The target was a bacterial DNA-binding transcriptional regulator of the MarR family.

Target sequence: MGLDEMFNASARLQIAAILLRADEAEFSVIRDVIEVSDSALSKHLSTLSEAGYVSIKKAPRNGRQRTWAALTSKGRRAFQQHVKALQEMITVADEKIGETASD

Starting nanobody, numbered sequentially along the chain: QWQLVESGGGLVQAGGSLRLSCTASGRTISDYTLGWYRQTAGNEREWVAYILSGGLTVYADSVKGRFTISRDNAKNTVYLQMNSLKPEDTAVYYCAAGDSNDGGDFDEEDADSWGQGTPVTVSS

Modelled complex:
Amino acid sequence: MGLDEMFNASARLQIAAILLRADEAEFSVIRDVIEVSDSALSKHLSTLSEAGYVSIKKAPRNGRQRTWAALTSKGRRAFQQHVKALQEMITVADEKIGETASD
Amino acid sequence: QWQLVESGGGLVQAGGSLRLSCTASGRTISDYTLGWYRQTAGNEREWVAYILSGGLTVYADSVKGRFTISRDNAKNTVYLQMNSLKPEDTAVYYCAAGDSNDGGDFDEEDADSWGQGTPVTVSS
Repeated sequence: MGLDEMFNASARLQIAAILLRADEAEFSVIRDVIEVSDSALSKHLSTLSEAGYVSIKKAPRNGRQRTWAALTSKGRRAFQQHVKALQEMITVADEKIGETASD
Repeated sequence: QWQLVESGGGLVQAGGSLRLSCTASGRTISDYTLGWYRQTAGNEREWVAYILSGGLTVYADSVKGRFTISRDNAKNTVYLQMNSLKPEDTAVYYCAAGDSNDGGDFDEEDADSWGQGTPVTVSS
């Protein structure tokens, strides 16, 4: 089984995608991109952090202290494996449909 | 109007543990960011940890892995579990509440309410 239940929530999938591309991002930027409330994002990031998939820090931007998230090495690997598993599911479905149609 | 009351401070030997409590009255904590700061004599207050309304926790590097912040909305209380205490953790610990729109940030300058502090002394 290659799918990871951590990424079954659309929000957590989107968070991982953002952080894979950006290396790290501010809480408010992630919130605005995925269009969720502060409380909802806080819950999703907490879930990812507890699993060891993201790290959270307070760091400055433009003289103000901000909350930042980044994927850990574990989180990056887990997300990439999840994506690969999804791609494999599509490949198997295409093959099975092609076999049925050739009959 | 908030009131925040800290408790749980005391004298403890290095390597020991304490749990601080911060109980709020006047408002419910459920929609607010709450956090802990500490201050040694003659220095500015230092941020320690905070917890967002949705449960996300953020820690200063000096306490990561040793301290855990948590909240119990039913008891209107925020906790700081301090493990593996060091003499440099000696300080007065203050609970603070952010504004109602936390925005996912710690905005120390805009904290709406502070407790009176609970002293912690860590001896060797």

All structures and binding effects here were predicted from computer-generated interfaces, not measured.

Trial 1 tested p.Gly104Ile in the nanobody's CDR3 loop, and it ranked lower for predicted binding than the parent sequence, meaning the best design so far. Gly104 had made a backbone hydrogen bond to the target's Thr67. The variant could not be placed reliably, so crowding by the branched side chain was only a possible explanation.

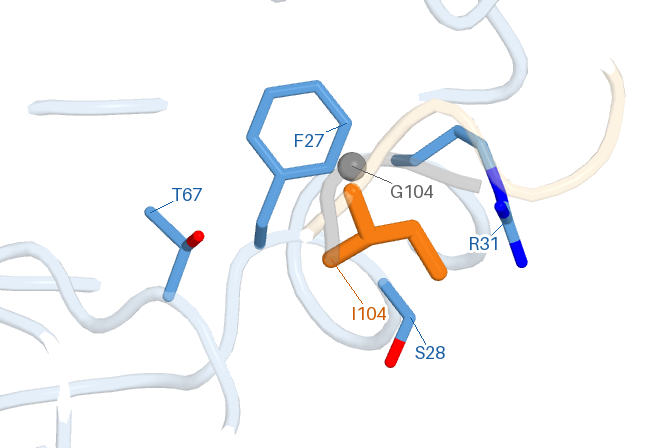
The p.Gly104Ile site with target Phe27, Ser28, Arg31 and Thr67, showing the old residue in gray, the new in orange and the target's in blue. Only one of the repeated predictions is pictured each time, with dashes for its possible hydrogen bonds; a bond that most other predictions lack is treated as absent in the text.

For trial 2's p.Val58Tyr variant, in CDR2, predicted affinity declined sharply. Valine had rested against Ile56, Lys57 and Lys58 on a target strand. No dependable binding arrangement emerged with tyrosine, whose ring may have been too large for that spot.

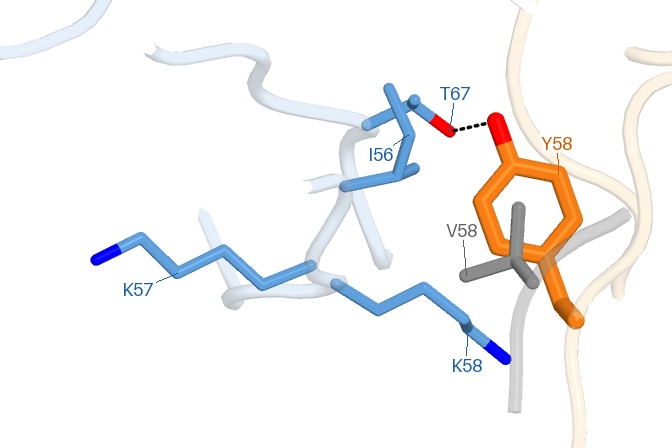
The p.Val58Tyr site with target Ile56, Lys57, Lys58 and Thr67.

Under p.Leu56Val, in trial 3, the modelled interaction was disfavoured. This CDR2 leucine had touched the target's Phe27, Ser42, Leu45, Ser46 and Ile56, while its backbone hydrogen-bonded to Ser42. The variant's geometry was uncertain, but valine, though also hydrophobic, probably lacked the reach to cover that patch.

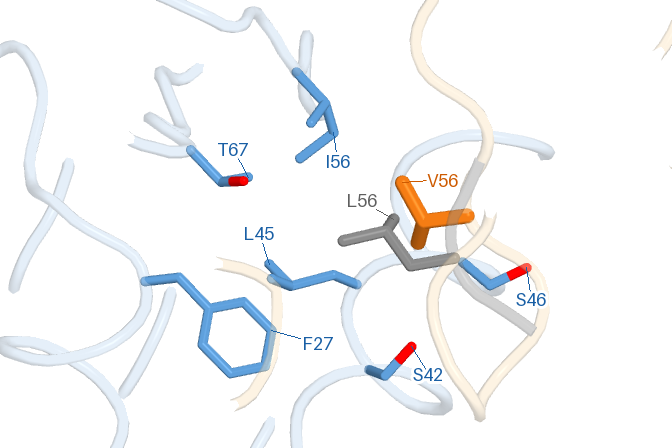
The p.Leu56Val site with target Phe27, Ser42, Leu45, Ser46 and Ile56.

Introduced into CDR3 in trial 4, p.Asn101His produced essentially no change in predicted binding, and the parent sequence was kept. Asparagine had only grazed the target's Asp38, and histidine found no lasting partner, suggesting that this side chain contributed little.

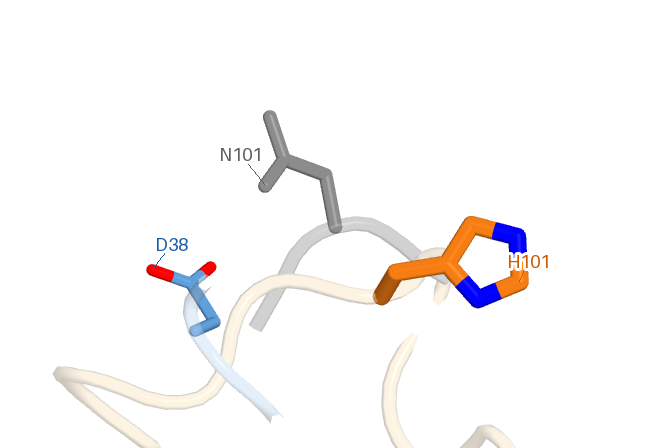
The p.Asn101His site with target Asp38.

Benchmarked against the parent sequence, trial 5's p.Gly104His ranked lower for computed binding. Histidine kept the backbone hydrogen bond to target Thr67 and added packing against Phe27. Those contacts did not explain the loss, though a side chain may have strained a loop shape that glycine adopted easily.

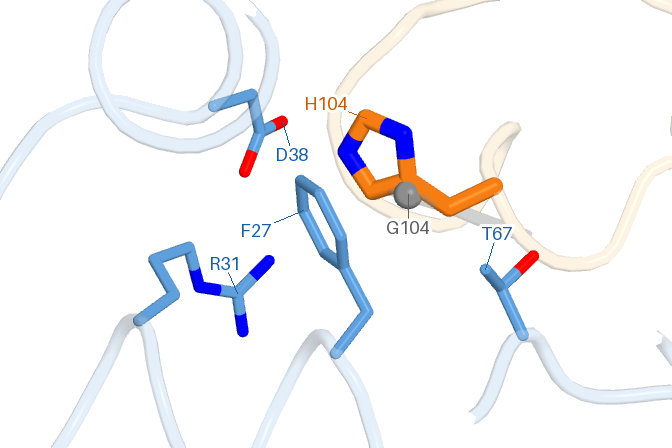
The p.Gly104His site with target Phe27, Arg31, Asp38 and Thr67.

For p.Gly54Tyr, the CDR2 mutation in trial 6, predicted affinity fell steeply. Glycine had lightly brushed Ser39, Ser42 and Lys43 on a target helix. The variant had no trustworthy placement, perhaps because an aromatic ring could not fit so near the helix.

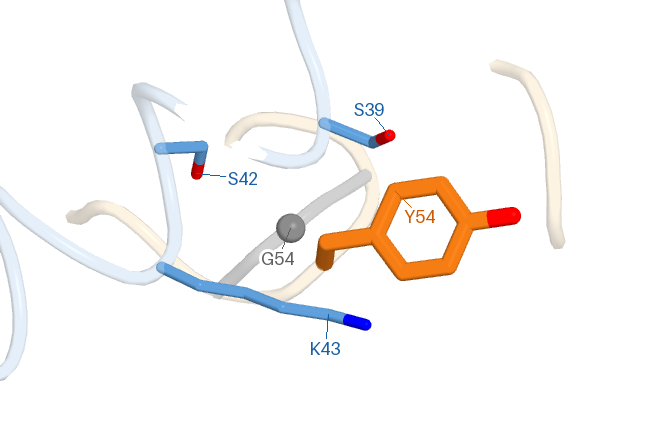
The p.Gly54Tyr site with target Ser39, Ser42 and Lys43.

Under trial 7's p.Asp107Asn, in CDR3, the modelled interaction was strongly favoured. Aspartate had formed a salt bridge with the target's Arg64. The neutral asparagine instead lay against Arg64 and Gln65 and hydrogen-bonded to the Gln65 backbone, while the nanobody's Glu109 gained a salt bridge to Arg64. The loop thus seemed to have added a hydrogen bond without giving up charge pairing. This variant became the parent sequence.

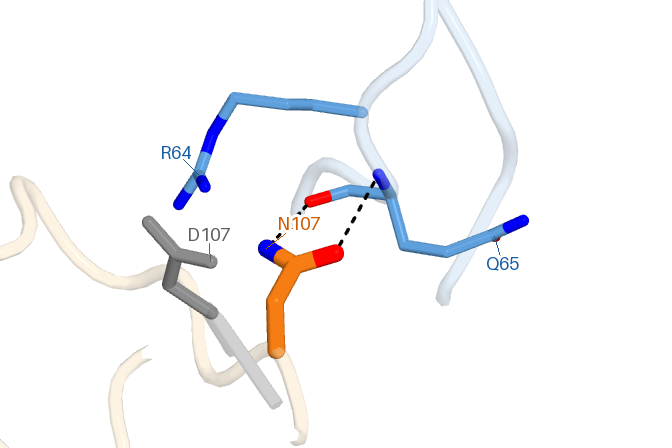
The p.Asp107Asn site with target Arg64 and Gln65.

Introduced into that new parent in trial 8, p.Asp110Trp produced a large loss in predicted binding. Asp110, in CDR3, had also formed a salt bridge with target Arg64. The new complex was too uncertain to interpret, but replacing a complementary charge with a bulky neutral ring was a plausible cause.

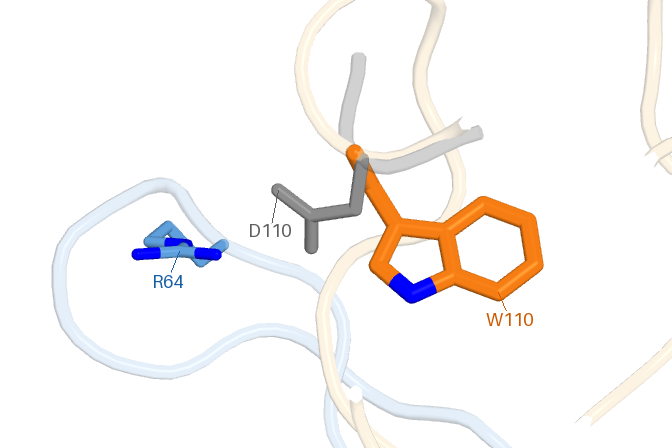
The p.Asp110Trp site with target Arg64.

Compared with the parent sequence, trial 9's p.Ser100Asp ranked lower for predicted binding. This CDR3 serine had made marginal contact with the target's Asp38, whereas aspartate held no consistent contact. Repulsion between the two acids may have been responsible.

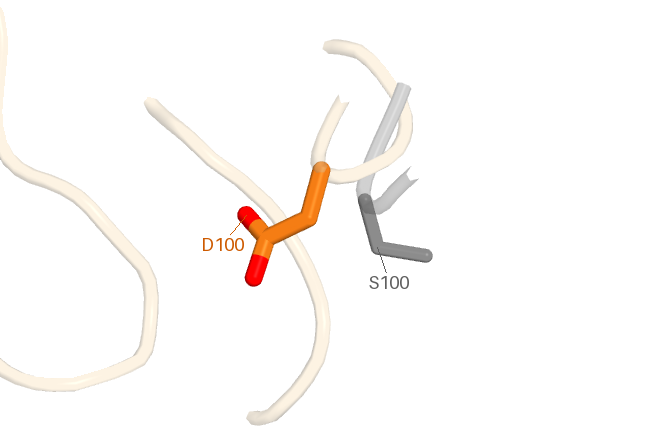
The p.Ser100Asp site, with no target residue near enough to draw.

For p.Asn107Phe, in trial 10, computed affinity declined. The packing against target Arg64 and Gln65 disappeared along with the hydrogen bond to Gln65, and the nanobody's neighbouring Phe106 lost its backbone hydrogen bond to target Lys58. The position appeared to suit a small neutral amide better than either an acid or an aromatic ring.

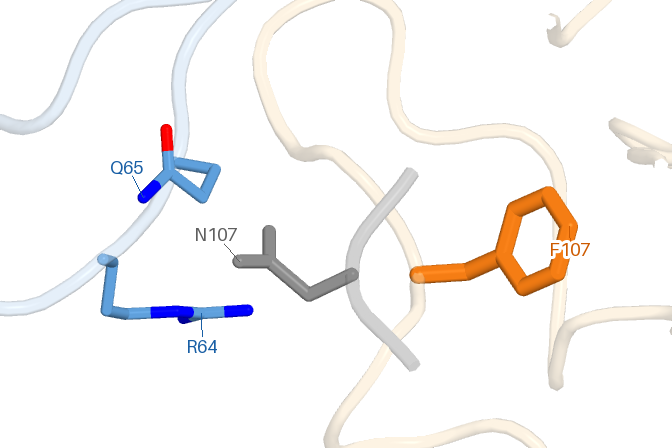
The p.Asn107Phe site with target Arg64 and Gln65.

With p.Gly104Ala, in trial 11, the predicted interaction was disfavoured. Like histidine, alanine preserved the backbone hydrogen bond to target Thr67 and reached Phe27. Since even a methyl group was costly, the three substitutions here pointed to a need for glycine's backbone freedom or minimal size.

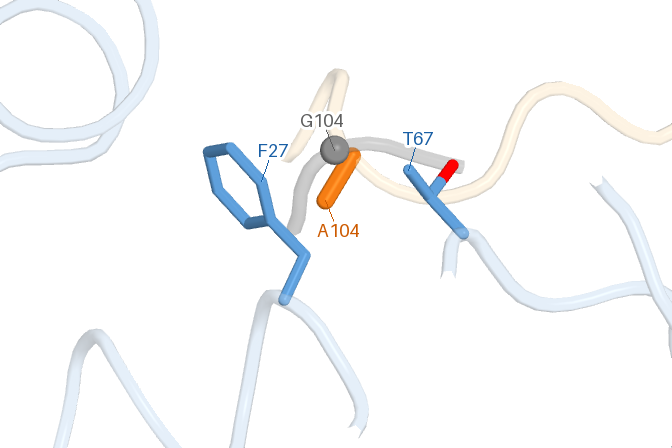
The p.Gly104Ala site with target Phe27 and Thr67.

Introduced into CDR3 in trial 12, p.Asp102Asn produced a gain in predicted binding. Aspartate had lacked a stable contact, and asparagine only skimmed the target's Asp38 and Arg64. Nearby in the nanobody, Gly103 recovered a backbone hydrogen bond to Asp38 seen in the starting design, and Asp105 gained a salt bridge to Arg64, although Asn107 stopped packing against that arginine. Removing a negative charge near Asp38 may have let the loop settle better. The mutation joined p.Asp107Asn in the parent sequence.

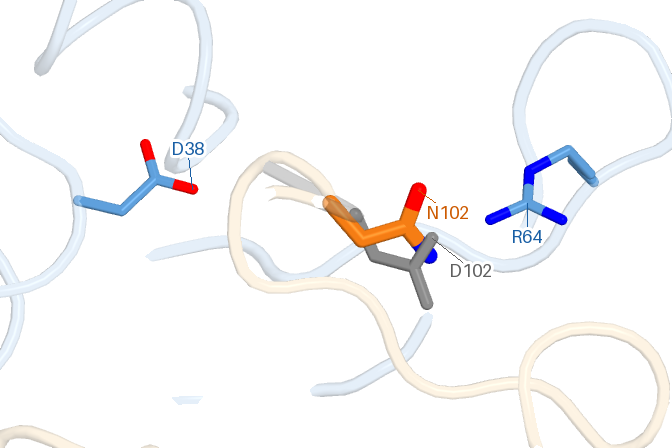
The p.Asp102Asn site with target Asp38 and Arg64.

Benchmarked against this updated parent in trial 13, p.Ser100Asp again ranked lower for predicted binding. This time both serine and aspartate made glancing contact with target Asp38. The contacts alone offered no explanation, but charge repulsion fitted both attempts.

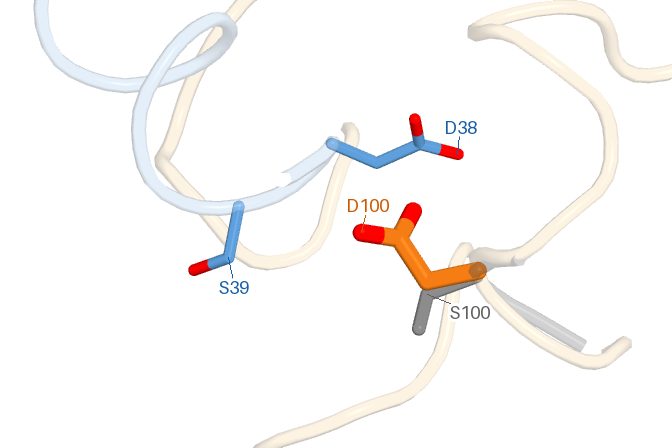
The p.Ser100Asp site with target Asp38 and Ser39.

For trial 14's p.Leu52Met variant, in CDR2, modelled affinity dropped. Methionine sat against the target's Phe27 and Ser42 as leucine had, but the nanobody's Asp105 lost its salt bridge to target Arg64. The more flexible side chain may have seated the binder less firmly, though the link to that CDR3 contact was unclear.

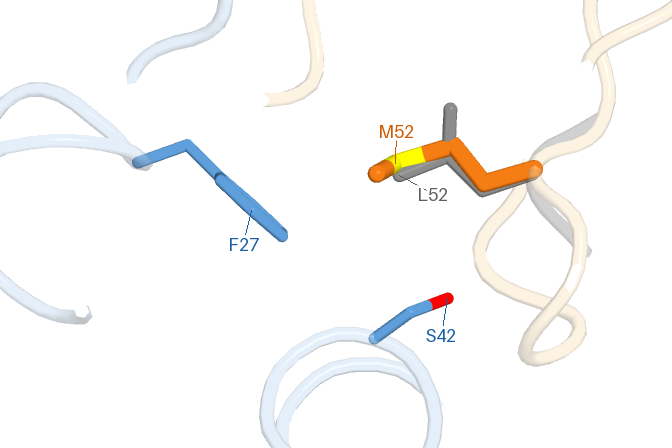
The p.Leu52Met site with target Phe27 and Ser42.

Under p.Gly103Met, in trial 15, the computed interaction was strongly disfavoured. The backbone hydrogen bond to target Asp38 gave way to a faint touch. The nanobody's Asp105 also lost its salt bridge to target Arg64, while its Asn107 resumed packing there. A long side chain in place of glycine probably reshaped this stretch of CDR3.

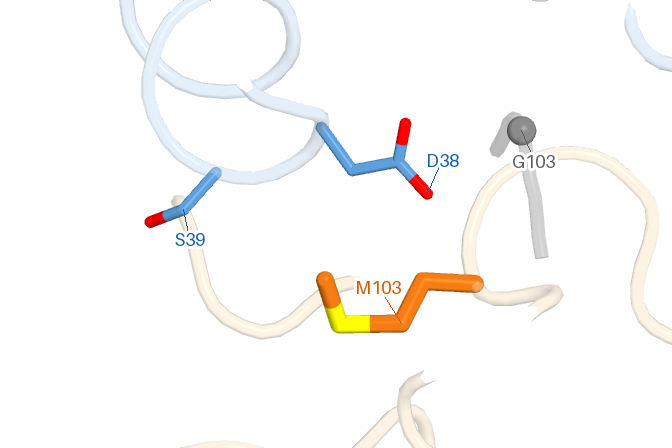
The p.Gly103Met site with target Asp38 and Ser39, with the old binder overlaid on the new pose.

Introduced into the parent sequence in trial 16, p.Leu56Ser produced a large loss in predicted binding. Serine touched the target's Ser46 and hydrogen-bonded to its backbone, but gave up leucine's contacts with Phe27, Ser42, Leu45 and Ile56. The bridge from nanobody Asp105 to target Arg64 also went. Together with the valine result, this suggested that both reach and hydrophobicity mattered here.

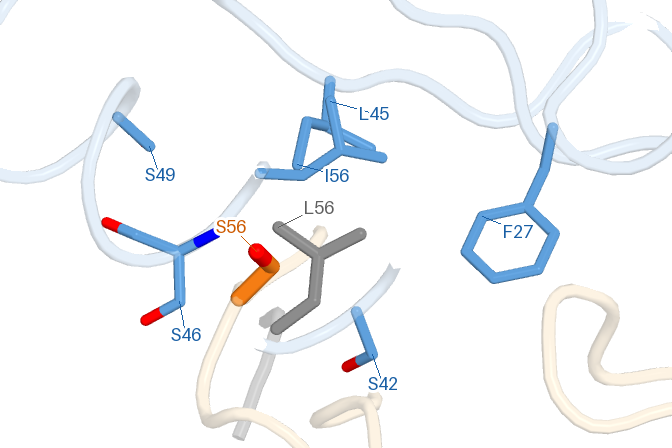
The p.Leu56Ser site with target Phe27, Ser42, Leu45, Ser46, Ser49 and Ile56.

The best design overall carried p.Asp102Asn and p.Asp107Asn. It ranked far above the starting nanobody for predicted binding, and its interface was modelled with moderate confidence.

Final sequence: QWQLVESGGGLVQAGGSLRLSCTASGRTISDYTLGWYRQTAGNEREWVAYILSGGLTVYADSVKGRFTISRDNAKNTVYLQMNSLKPEDTAVYYCAAGDSNNGGDFNEEDADSWGQGTPVTVSS

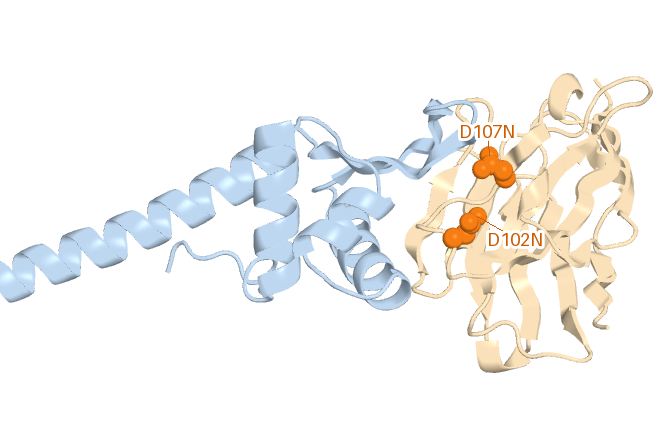
The whole final complex, with the target pale blue, the binder pale orange and the side chains from p.Asp102Asn and p.Asp107Asn as orange spheres.

For this target, the predictions favoured a closely fitted, hydrophobic CDR2: Leu52 and Leu56 against the patch around target Phe27 and Ser42, a compact Val58 against the strand, and Gly54 beside the helix. The nanobody's Trp47 and Tyr50 also lay against target Lys58, but were never varied.

In CDR3, they favoured glycines at 103 and 104, whose backbones bonded to target Asp38 and Thr67, and neutral asparagines at 102 and 107. The loop's Asp105, Glu109 and Asp110 supplied negative charge for target Arg64, with Asp105 also reaching Arg66, though only Asp110 was tested. The changes to avoid, by these predictions, were adding side chains to the glycines at 54, 103 or 104, shortening Leu56, swapping Leu52 for methionine, placing aromatics at 58, 107 or 110, and putting acids at 100 or 102, near the target's Asp38.